Biochemist: The target is a DUF1735 domain-containing protein from Niabella, with this sequence: MKLFFSGLLFILLCAQCSKSAQDTGSSRLNMAASCTNGNCVGPNFYIQLISKNTGENYITANHLAASDIELRNASDRLINYNVSITSPNEDLSDVVVFPVTERNKVILRIKKSIEIEIAYSSVITDAGITLSNFSVKGYAFTASGVNNNYLLKIRI

The starting minibinder is: MLEVTEEMLERYKEFLKDSPEGRALVKMLKAYKKNPGSISDSIVQLMRQYVEDMDEEIKEKLQ

Predicted starting complex, target first:
């Protein structure tokens, strides 16, 4: 029993670590916000929503507009920042973009029905603000960082 | 938007002296006080939240 469970659990943990976007994404997203010569530009979220049933871009498939998406803070209060839907390059179409304004949590509410709770750690340094330890409540995801941006691919 | 005073900066320097994060916050608050336009609005919102958390932490230490 114990050796069988230990071996199976160890394999599952290794598979989860290799497949766990939380571990892989979090460790690779230790990138600072850009602060140079006293000028600081805050990081942005880029959220790609993928239908887990079809593999299609959820925004595109459902013809969603930025006005269909609300941002809420950890206290469930509306964040008065403009959300945009943009296609930064050929590989990233209809991506939800908004600045990082919350220290540890932001909630995306889509058409008042789907809630996507994104939680993280933030660290302030001389170079700016760095996010890490991402989790998305109830959804599979991956996270990566390039320069001053955090890309999350979330299966909903 | 974010009010940065010399009293606030002196308080943070004293109570957060041994915190690399606290020292970084002080530097960013000083830059904002000197030139508010040098810090993007999203970072200012984050700084406000950091200030609130640090004020609470300092109050707990003084108890």
């Amino acid at each position: 029993m114990k050796l069988f469970f230990s071996g199976l659990l160890f394999i599952l943990l290794c598979a989860q670590c290799s497949k766990s976007a939380q571990d892989t994404g979090s460790s690779r997203l230790n990138m600072a916000a850009s602060c140079t010569n006293g000028n600081c530009v805050g990081p942005n979220f880029y959220i790609q929503l993928i239908s887990k049933n079809t593999g299609e871009n959820y925004i595109t498939a459902n013809h969603l507009a930025a006005s269909d998406i609300e941002l809420r803070n950890a206290s469930d209060r509306l964040i008065n920042y403009n959300v945009s839907i943009t296609s930064p390059n050929e590989d990233l179409s209809d991506v939800v973009v908004f600045p990082v304004t919350e220290r540890n949590k932001v909630i995306l509410r889509i058409k008042k029905s789907i809630e996507i709770e994104i939680a993280y750690s933030s660290v302030i340094t001389d170079a700016g603000i760095t996010l890490s330890n991402f989790s998305v409540k109830g959804y599979a995801f991956t996270a990566s960082g390039v320069n001053n941006n955090y890309l999350l691919k979330i299966r909903i | 938007m974010l009010e940065v005073t010399e009293e606030m900066l002196e308080r943070y320097k004293e109570f957060l002296k041994d915190s690399p994060e606290g020292r970084a916050l002080v530097k960013m608050l000083k830059a904002y006080k000197k030139n508010p336009g040098s810090i993007s609005d999203s970072i200012v919102q984050l700084m406000r939240q950091y200030v609130e958390d640090m004020d609470e932490e300092i109050k707990e230490k003084l108890q």

Structural biologist: All the structures and binding effects here are computed predictions rather than measurements.

Biochemist: In the first trial, is the binder substitution Ser42→Ala harmful or helpful?

Structural biologist: Harmful, according to the prediction. In helix 3, either side chain rests against the target's Pro99, and alanine adds a backbone hydrogen bond to target Tyr81. But binder Ser40 loses its hydrogen bond to target Gly42, and binder Leu46 loses touch with target Val100, so the cost may be indirect. Serine stays.

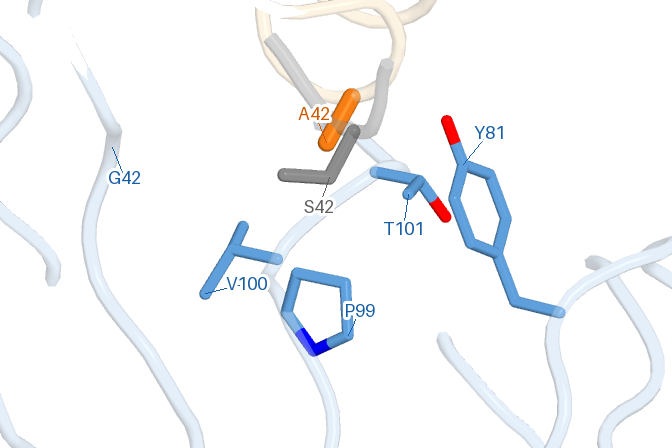
Ser42→Ala near target Tyr81 and Pro99, with the old side chain gray, the new one orange and target residues blue. Each close-up shows one of several predicted models, with close polar atoms joined by dashes; the text counts only contacts that most of the models share.

Biochemist: Would you expect Glu21→Gln to destabilise the complex?

Structural biologist: No, stability likely stays about the same. This helix 2 residue still lies against the target's Val123 and Ile124, though it gives up a hydrogen bond to the Ile124 backbone. That bond seems to contribute little, and the parent sequence is unchanged.

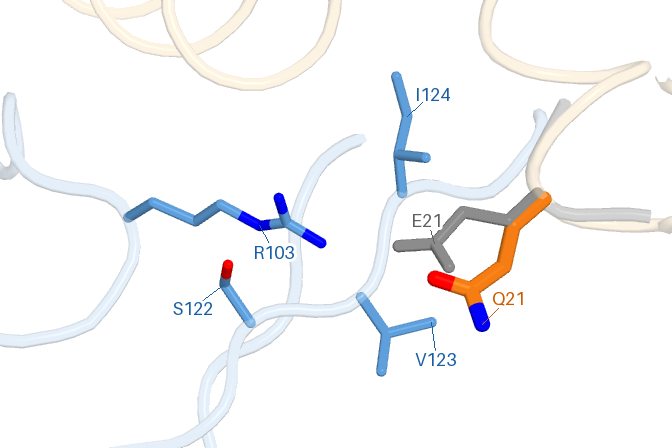
Glu21→Gln beside target Val123 and Ile124.

Biochemist: Say whether Leu46→Ile raises binding.

Structural biologist: It doesn't; predicted binding is flat. From helix 3, isoleucine still reaches the target's Val100, Thr101 and Ile129, but misses Glu102. Binder Gln49 gains a hydrogen bond to that glutamate while binder Glu21 loses its bond to target Ile124, so the changes may cancel. Leucine remains.

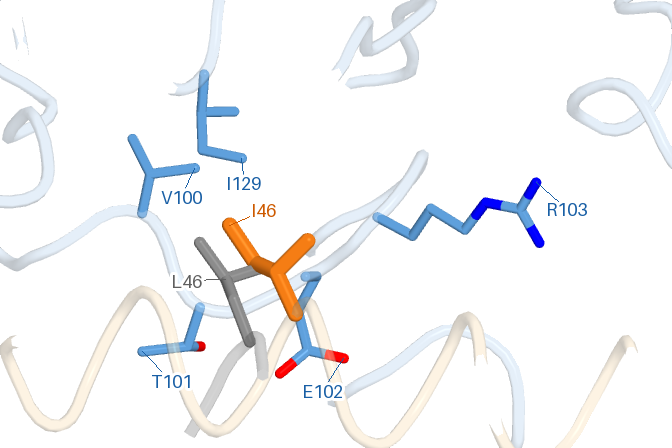
Leu46→Ile among target Val100, Thr101, Glu102 and Ile129.

Biochemist: Is Tyr50→Phe harmful or helpful?

Structural biologist: Helpful, the prediction suggests. The tyrosine in helix 3 hydrogen-bonds to the target's Ser122 and leans on Arg103 and Ile124. Phenylalanine lacks the hydroxyl for that bonding, yet touches all three and adds target Val123. Binder Glu21 also gains a salt bridge to target Arg103. A plain ring may settle better against this strand, and Phe50 enters the parent sequence.

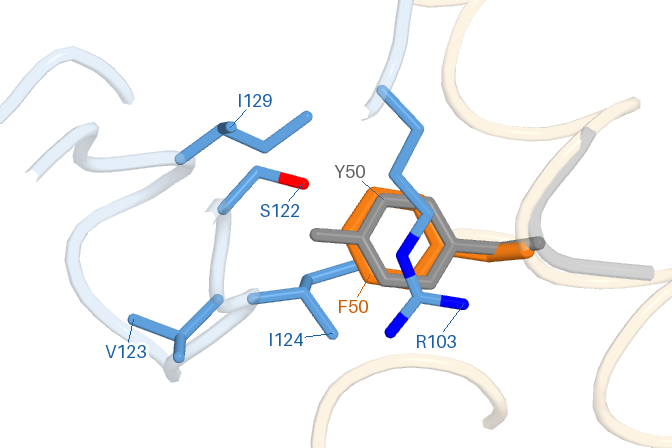
Tyr50→Phe with target Arg103, Ser122, Val123 and Ile124.

Biochemist: Would you expect Gln49→Glu to destabilise the complex?

Structural biologist: Yes, it is likely destabilised severely. Glutamine, in helix 3, hydrogen-bonds to the backbone of the target's Thr101 and Arg103. Glutamate has no side-chain donor, loses those bonds and brings a negative charge close to target Glu102. Repulsion probably compounds the loss, so glutamine is retained.

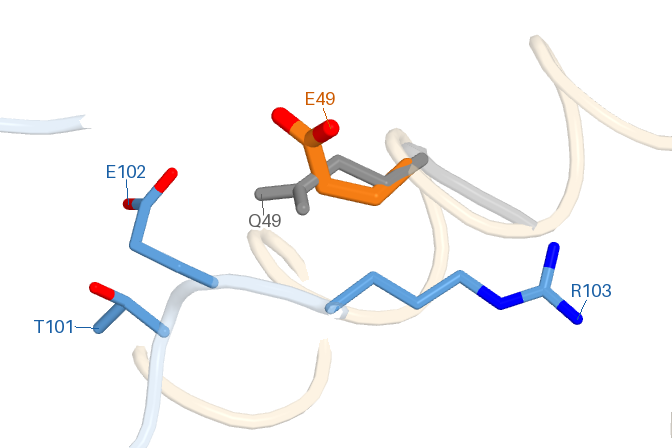
Gln49→Glu near target Thr101, Glu102 and Arg103.

Biochemist: Say whether Ile43→Phe raises binding.

Structural biologist: It does, in the model. Isoleucine in helix 3 meets the target loop at Cys40, Val41 and Gly42. Phenylalanine holds those contacts and extends to target Cys35, Gly128 and Ile129, apparently filling the space between loop and strand. Binder Met28 and Leu46 also gain contacts, although binder Leu25 leaves target Ile124. Phe43 is carried forward.

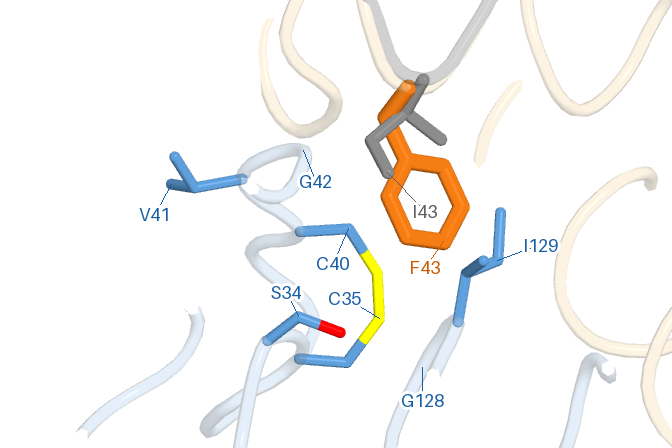
Ile43→Phe among target Cys35, Cys40, Val41, Gly42, Gly128 and Ile129.

Biochemist: At the same position, is Phe43→Tyr harmful or helpful?

Structural biologist: Harmful, by the prediction. Tyrosine gains a hydrogen bond to the backbone of target Ile129 and reaches Pro43, but loses Gly128. Binder Met28 parts from target Cys35 and Asp126, and binder Ser40 loses its bond to target Gly42. Accommodating the hydroxyl may cost more than its bond repays, so Phe43 stays.

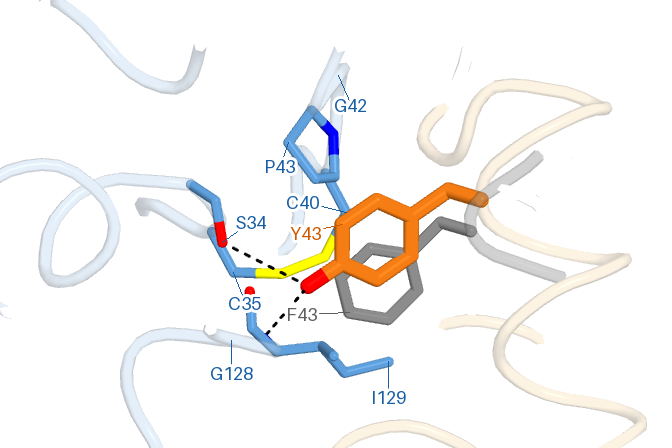
Phe43→Tyr with target Cys35, Pro43, Gly128 and Ile129.

Biochemist: Would you expect Ala31→Lys to destabilise the complex?

Structural biologist: No, stability is likely much the same. Alanine in helix 2 makes no lasting target contact, whereas lysine reaches the target's Cys40 and hydrogen-bonds to its Gly38 backbone. However, binder Ser38 loses its own bond to that glycine and its contact with target Asn39. It looks like an even trade, and alanine remains.

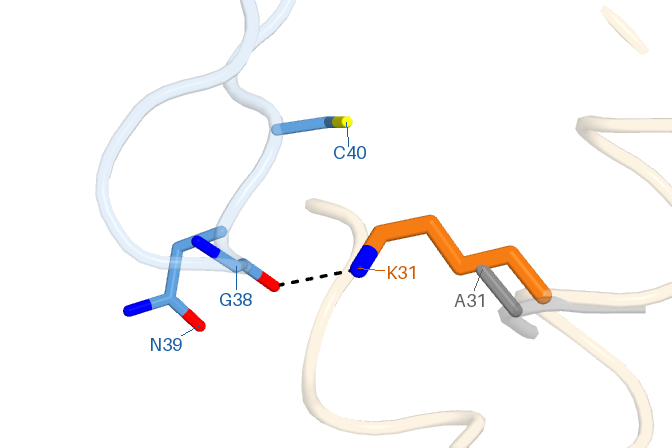
Ala31→Lys beside target Gly38, Asn39 and Cys40.

Biochemist: Say whether Met28→His raises binding.

Structural biologist: It does, as computed. Methionine in helix 2 touches the target's Cys35, Cys40, Ile124 and Asp126. Histidine gives up Cys40 but keeps the rest, adding hydrogen bonds to the backbone of target Thr125 and Asp126. Its ring nitrogens probably satisfy backbone groups that methionine can only cover. His28 joins the parent sequence.

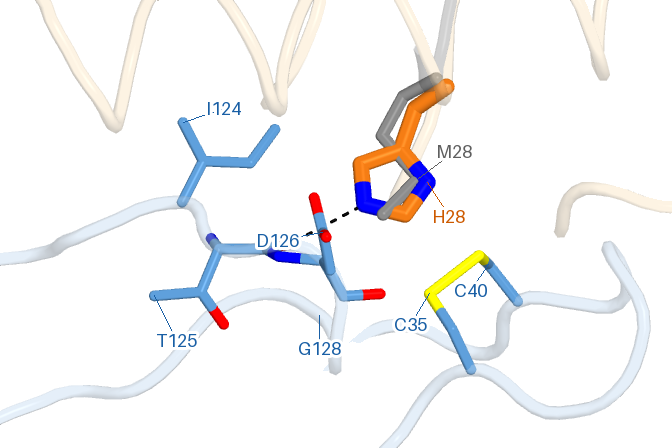
Met28→His with target Cys35, Ile124, Thr125 and Asp126.

Biochemist: Is Leu46→Val harmful or helpful?

Structural biologist: Harmful, going by the model. Leucine now spans the target's Pro43, Val100 through Arg103, and Ile129; valine keeps only Val100, Thr101 and Ile129. Binder His28 also loses its bond to target Asp126. Isoleucine has the same partners as valine without a penalty in the earlier parent sequence, so valine's smaller bulk or the changed surroundings may matter. Leucine stays.

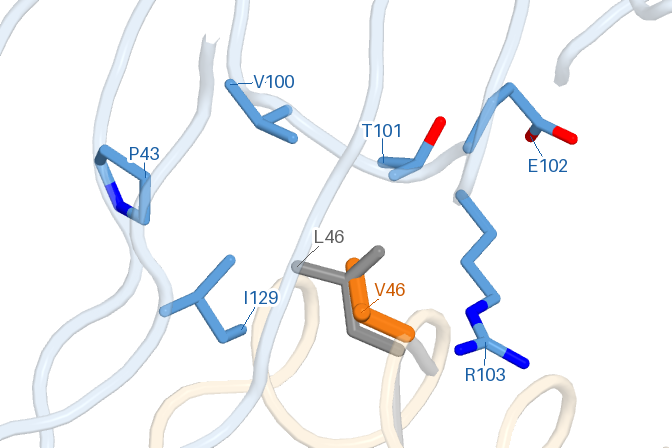
Leu46→Val among target Pro43, Val100, Thr101, Glu102, Arg103 and Ile129.

Biochemist: Would you expect Glu6→Asp to destabilise the complex?

Structural biologist: No, predicted stability hardly moves. Neither side chain at this helix 1 position makes a persistent contact with the target, and the charge is conserved. The substitution is not adopted.

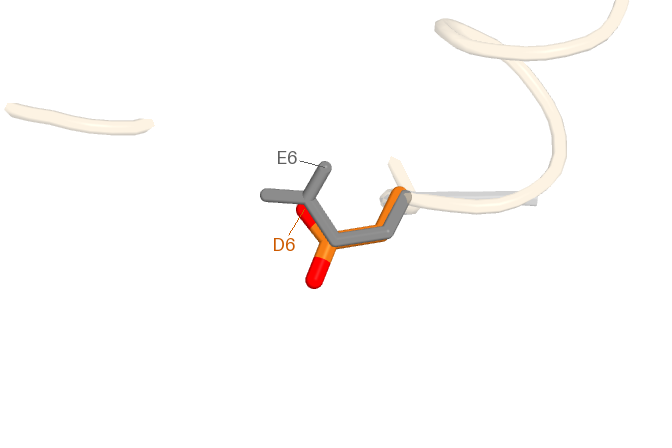
Glu6→Asp, with no target residue close enough to be drawn.

Biochemist: Say whether Asp41→Glu raises binding.

Structural biologist: It doesn't; modelled binding is about level. Aspartate, at the start of helix 3, only grazes the target's Tyr81, while the longer glutamate lies against it. That fuller contact seems to be worth little, so aspartate remains.

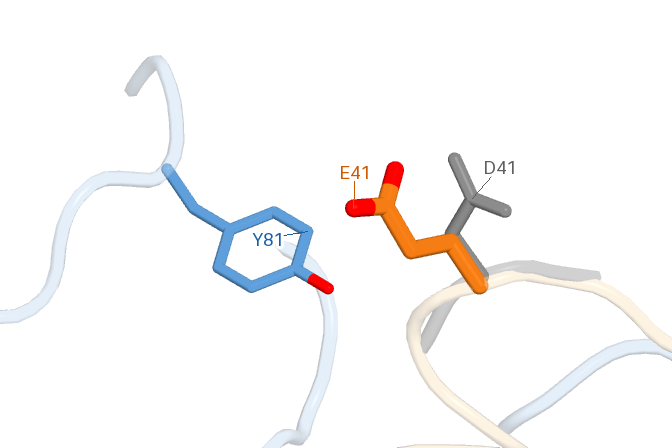
Asp41→Glu beside target Tyr81.

Biochemist: Is Met47→Phe harmful or helpful?

Structural biologist: Very harmful, in the prediction. Methionine in helix 3 just brushes the target's Ile124, and phenylalanine meets it more fully. Binder Phe43 and Gln49 gain interactions too, so the contacts don't explain the loss. The rigid ring might crowd the binder's own helices, but that is conjecture. Methionine is kept.

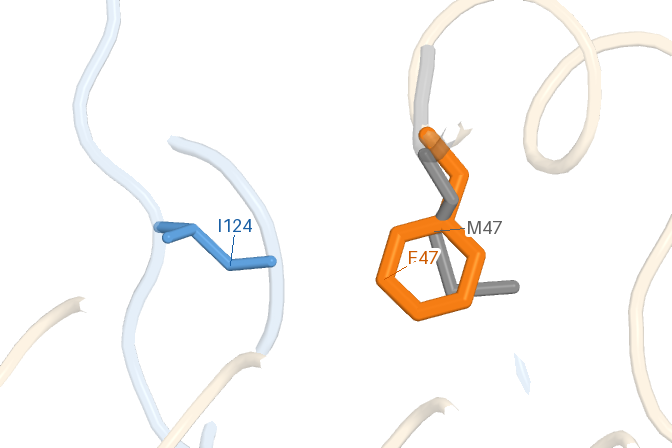
Met47→Phe near target Ile124.

Biochemist: Would you expect Ile39→Gly to destabilise the complex?

Structural biologist: Yes, the expected loss is large. Isoleucine sits in a binder loop against the target's Cys40, which glycine scarcely reaches. Contacts along helix 2 also rearrange, with binder Glu21 losing its bond to target Ile124. Glycine removes a hydrophobic side chain and probably loosens the loop, where binder Ser38 and Ser40 pair their backbones with target Cys40. Isoleucine stays.

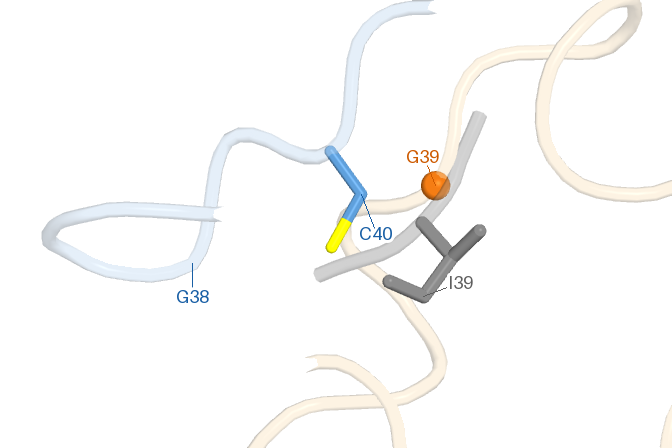
Ile39→Gly beside target Gly38 and Cys40.

Biochemist: Say whether Gln49→Lys raises binding.

Structural biologist: It doesn't; computed binding is essentially flat. Lysine forfeits the hydrogen bonds to the backbone of target Thr101 and Arg103, but forms a salt bridge with Glu102, while binder Asp41 gains a hydrogen bond to target Tyr81. Attraction may offset the lost bonds here, where glutamate would add repulsion. The parent sequence keeps glutamine.

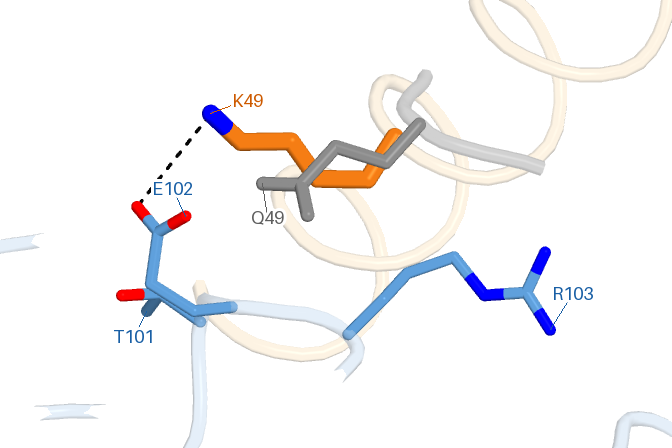
Gln49→Lys near target Thr101, Glu102 and Arg103.

Biochemist: Is Glu21→Asp harmful or helpful?

Structural biologist: Neither, as predicted here. The shorter aspartate loses the contact with target Val123 and the hydrogen bond to Ile124, which it now only skims. Together with the glutamine trial, this suggests that binder position 21 contributes little. Glutamate remains.

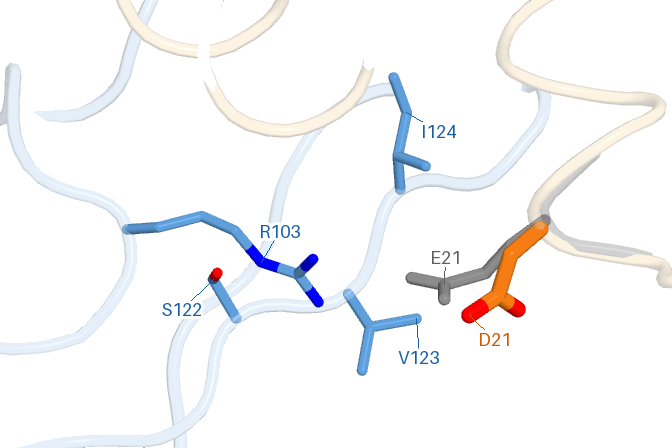
Glu21→Asp beside target Val123 and Ile124.

Biochemist: Which design comes out best overall?

Structural biologist: The one carrying Tyr50→Phe, Ile43→Phe and Met28→His. It is predicted to bind far better than the starting design, with a confidently modelled interface. Its sequence is: MLEVTEEMLERYKEFLKDSPEGRALVKHLKAYKKNPGSISDSFVQLMRQFVEDMDEEIKEKLQ

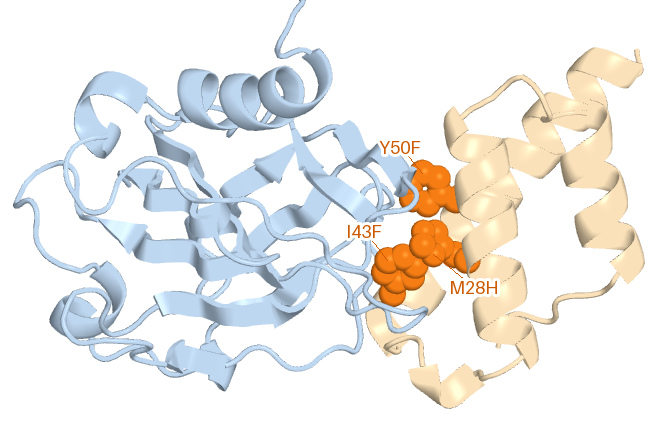
The whole final complex, with the target pale blue, the binder pale orange and the substituted His28, Phe43 and Phe50 side chains as orange spheres.

Biochemist: What does this target want from a binder?

Structural biologist: The predictions favour a hydrophobic face on helix 3: phenylalanine at 43 between the target's Cys40 loop and Ile129, a leucine-sized side chain at 46 against target Val100 and Thr101, and phenylalanine at 50 along target Ser122 to Ile124. In the binder loop, they favour keeping isoleucine at 39 against target Cys40.

Around that face, they favour polar groups that bond to the target's backbone: histidine at 28 for Thr125 and Asp126, and glutamine at 49 for Thr101 and Arg103, with lysine a tolerated alternative there. Binder Lys27 and Asp53 form modelled salt bridges with target Asp126 and Arg103 respectively, though no trial tests their worth.

The predictions argue most strongly against a negative charge at binder position 49, glycine at 39 and phenylalanine at 47. They also disfavour ring hydroxyls at 43 and 50, valine at 46 and alanine at 42, while the substitutions tried at 6, 21, 31 and 41 make little difference. An added hydrogen bond seems to help most when the surrounding contacts survive it.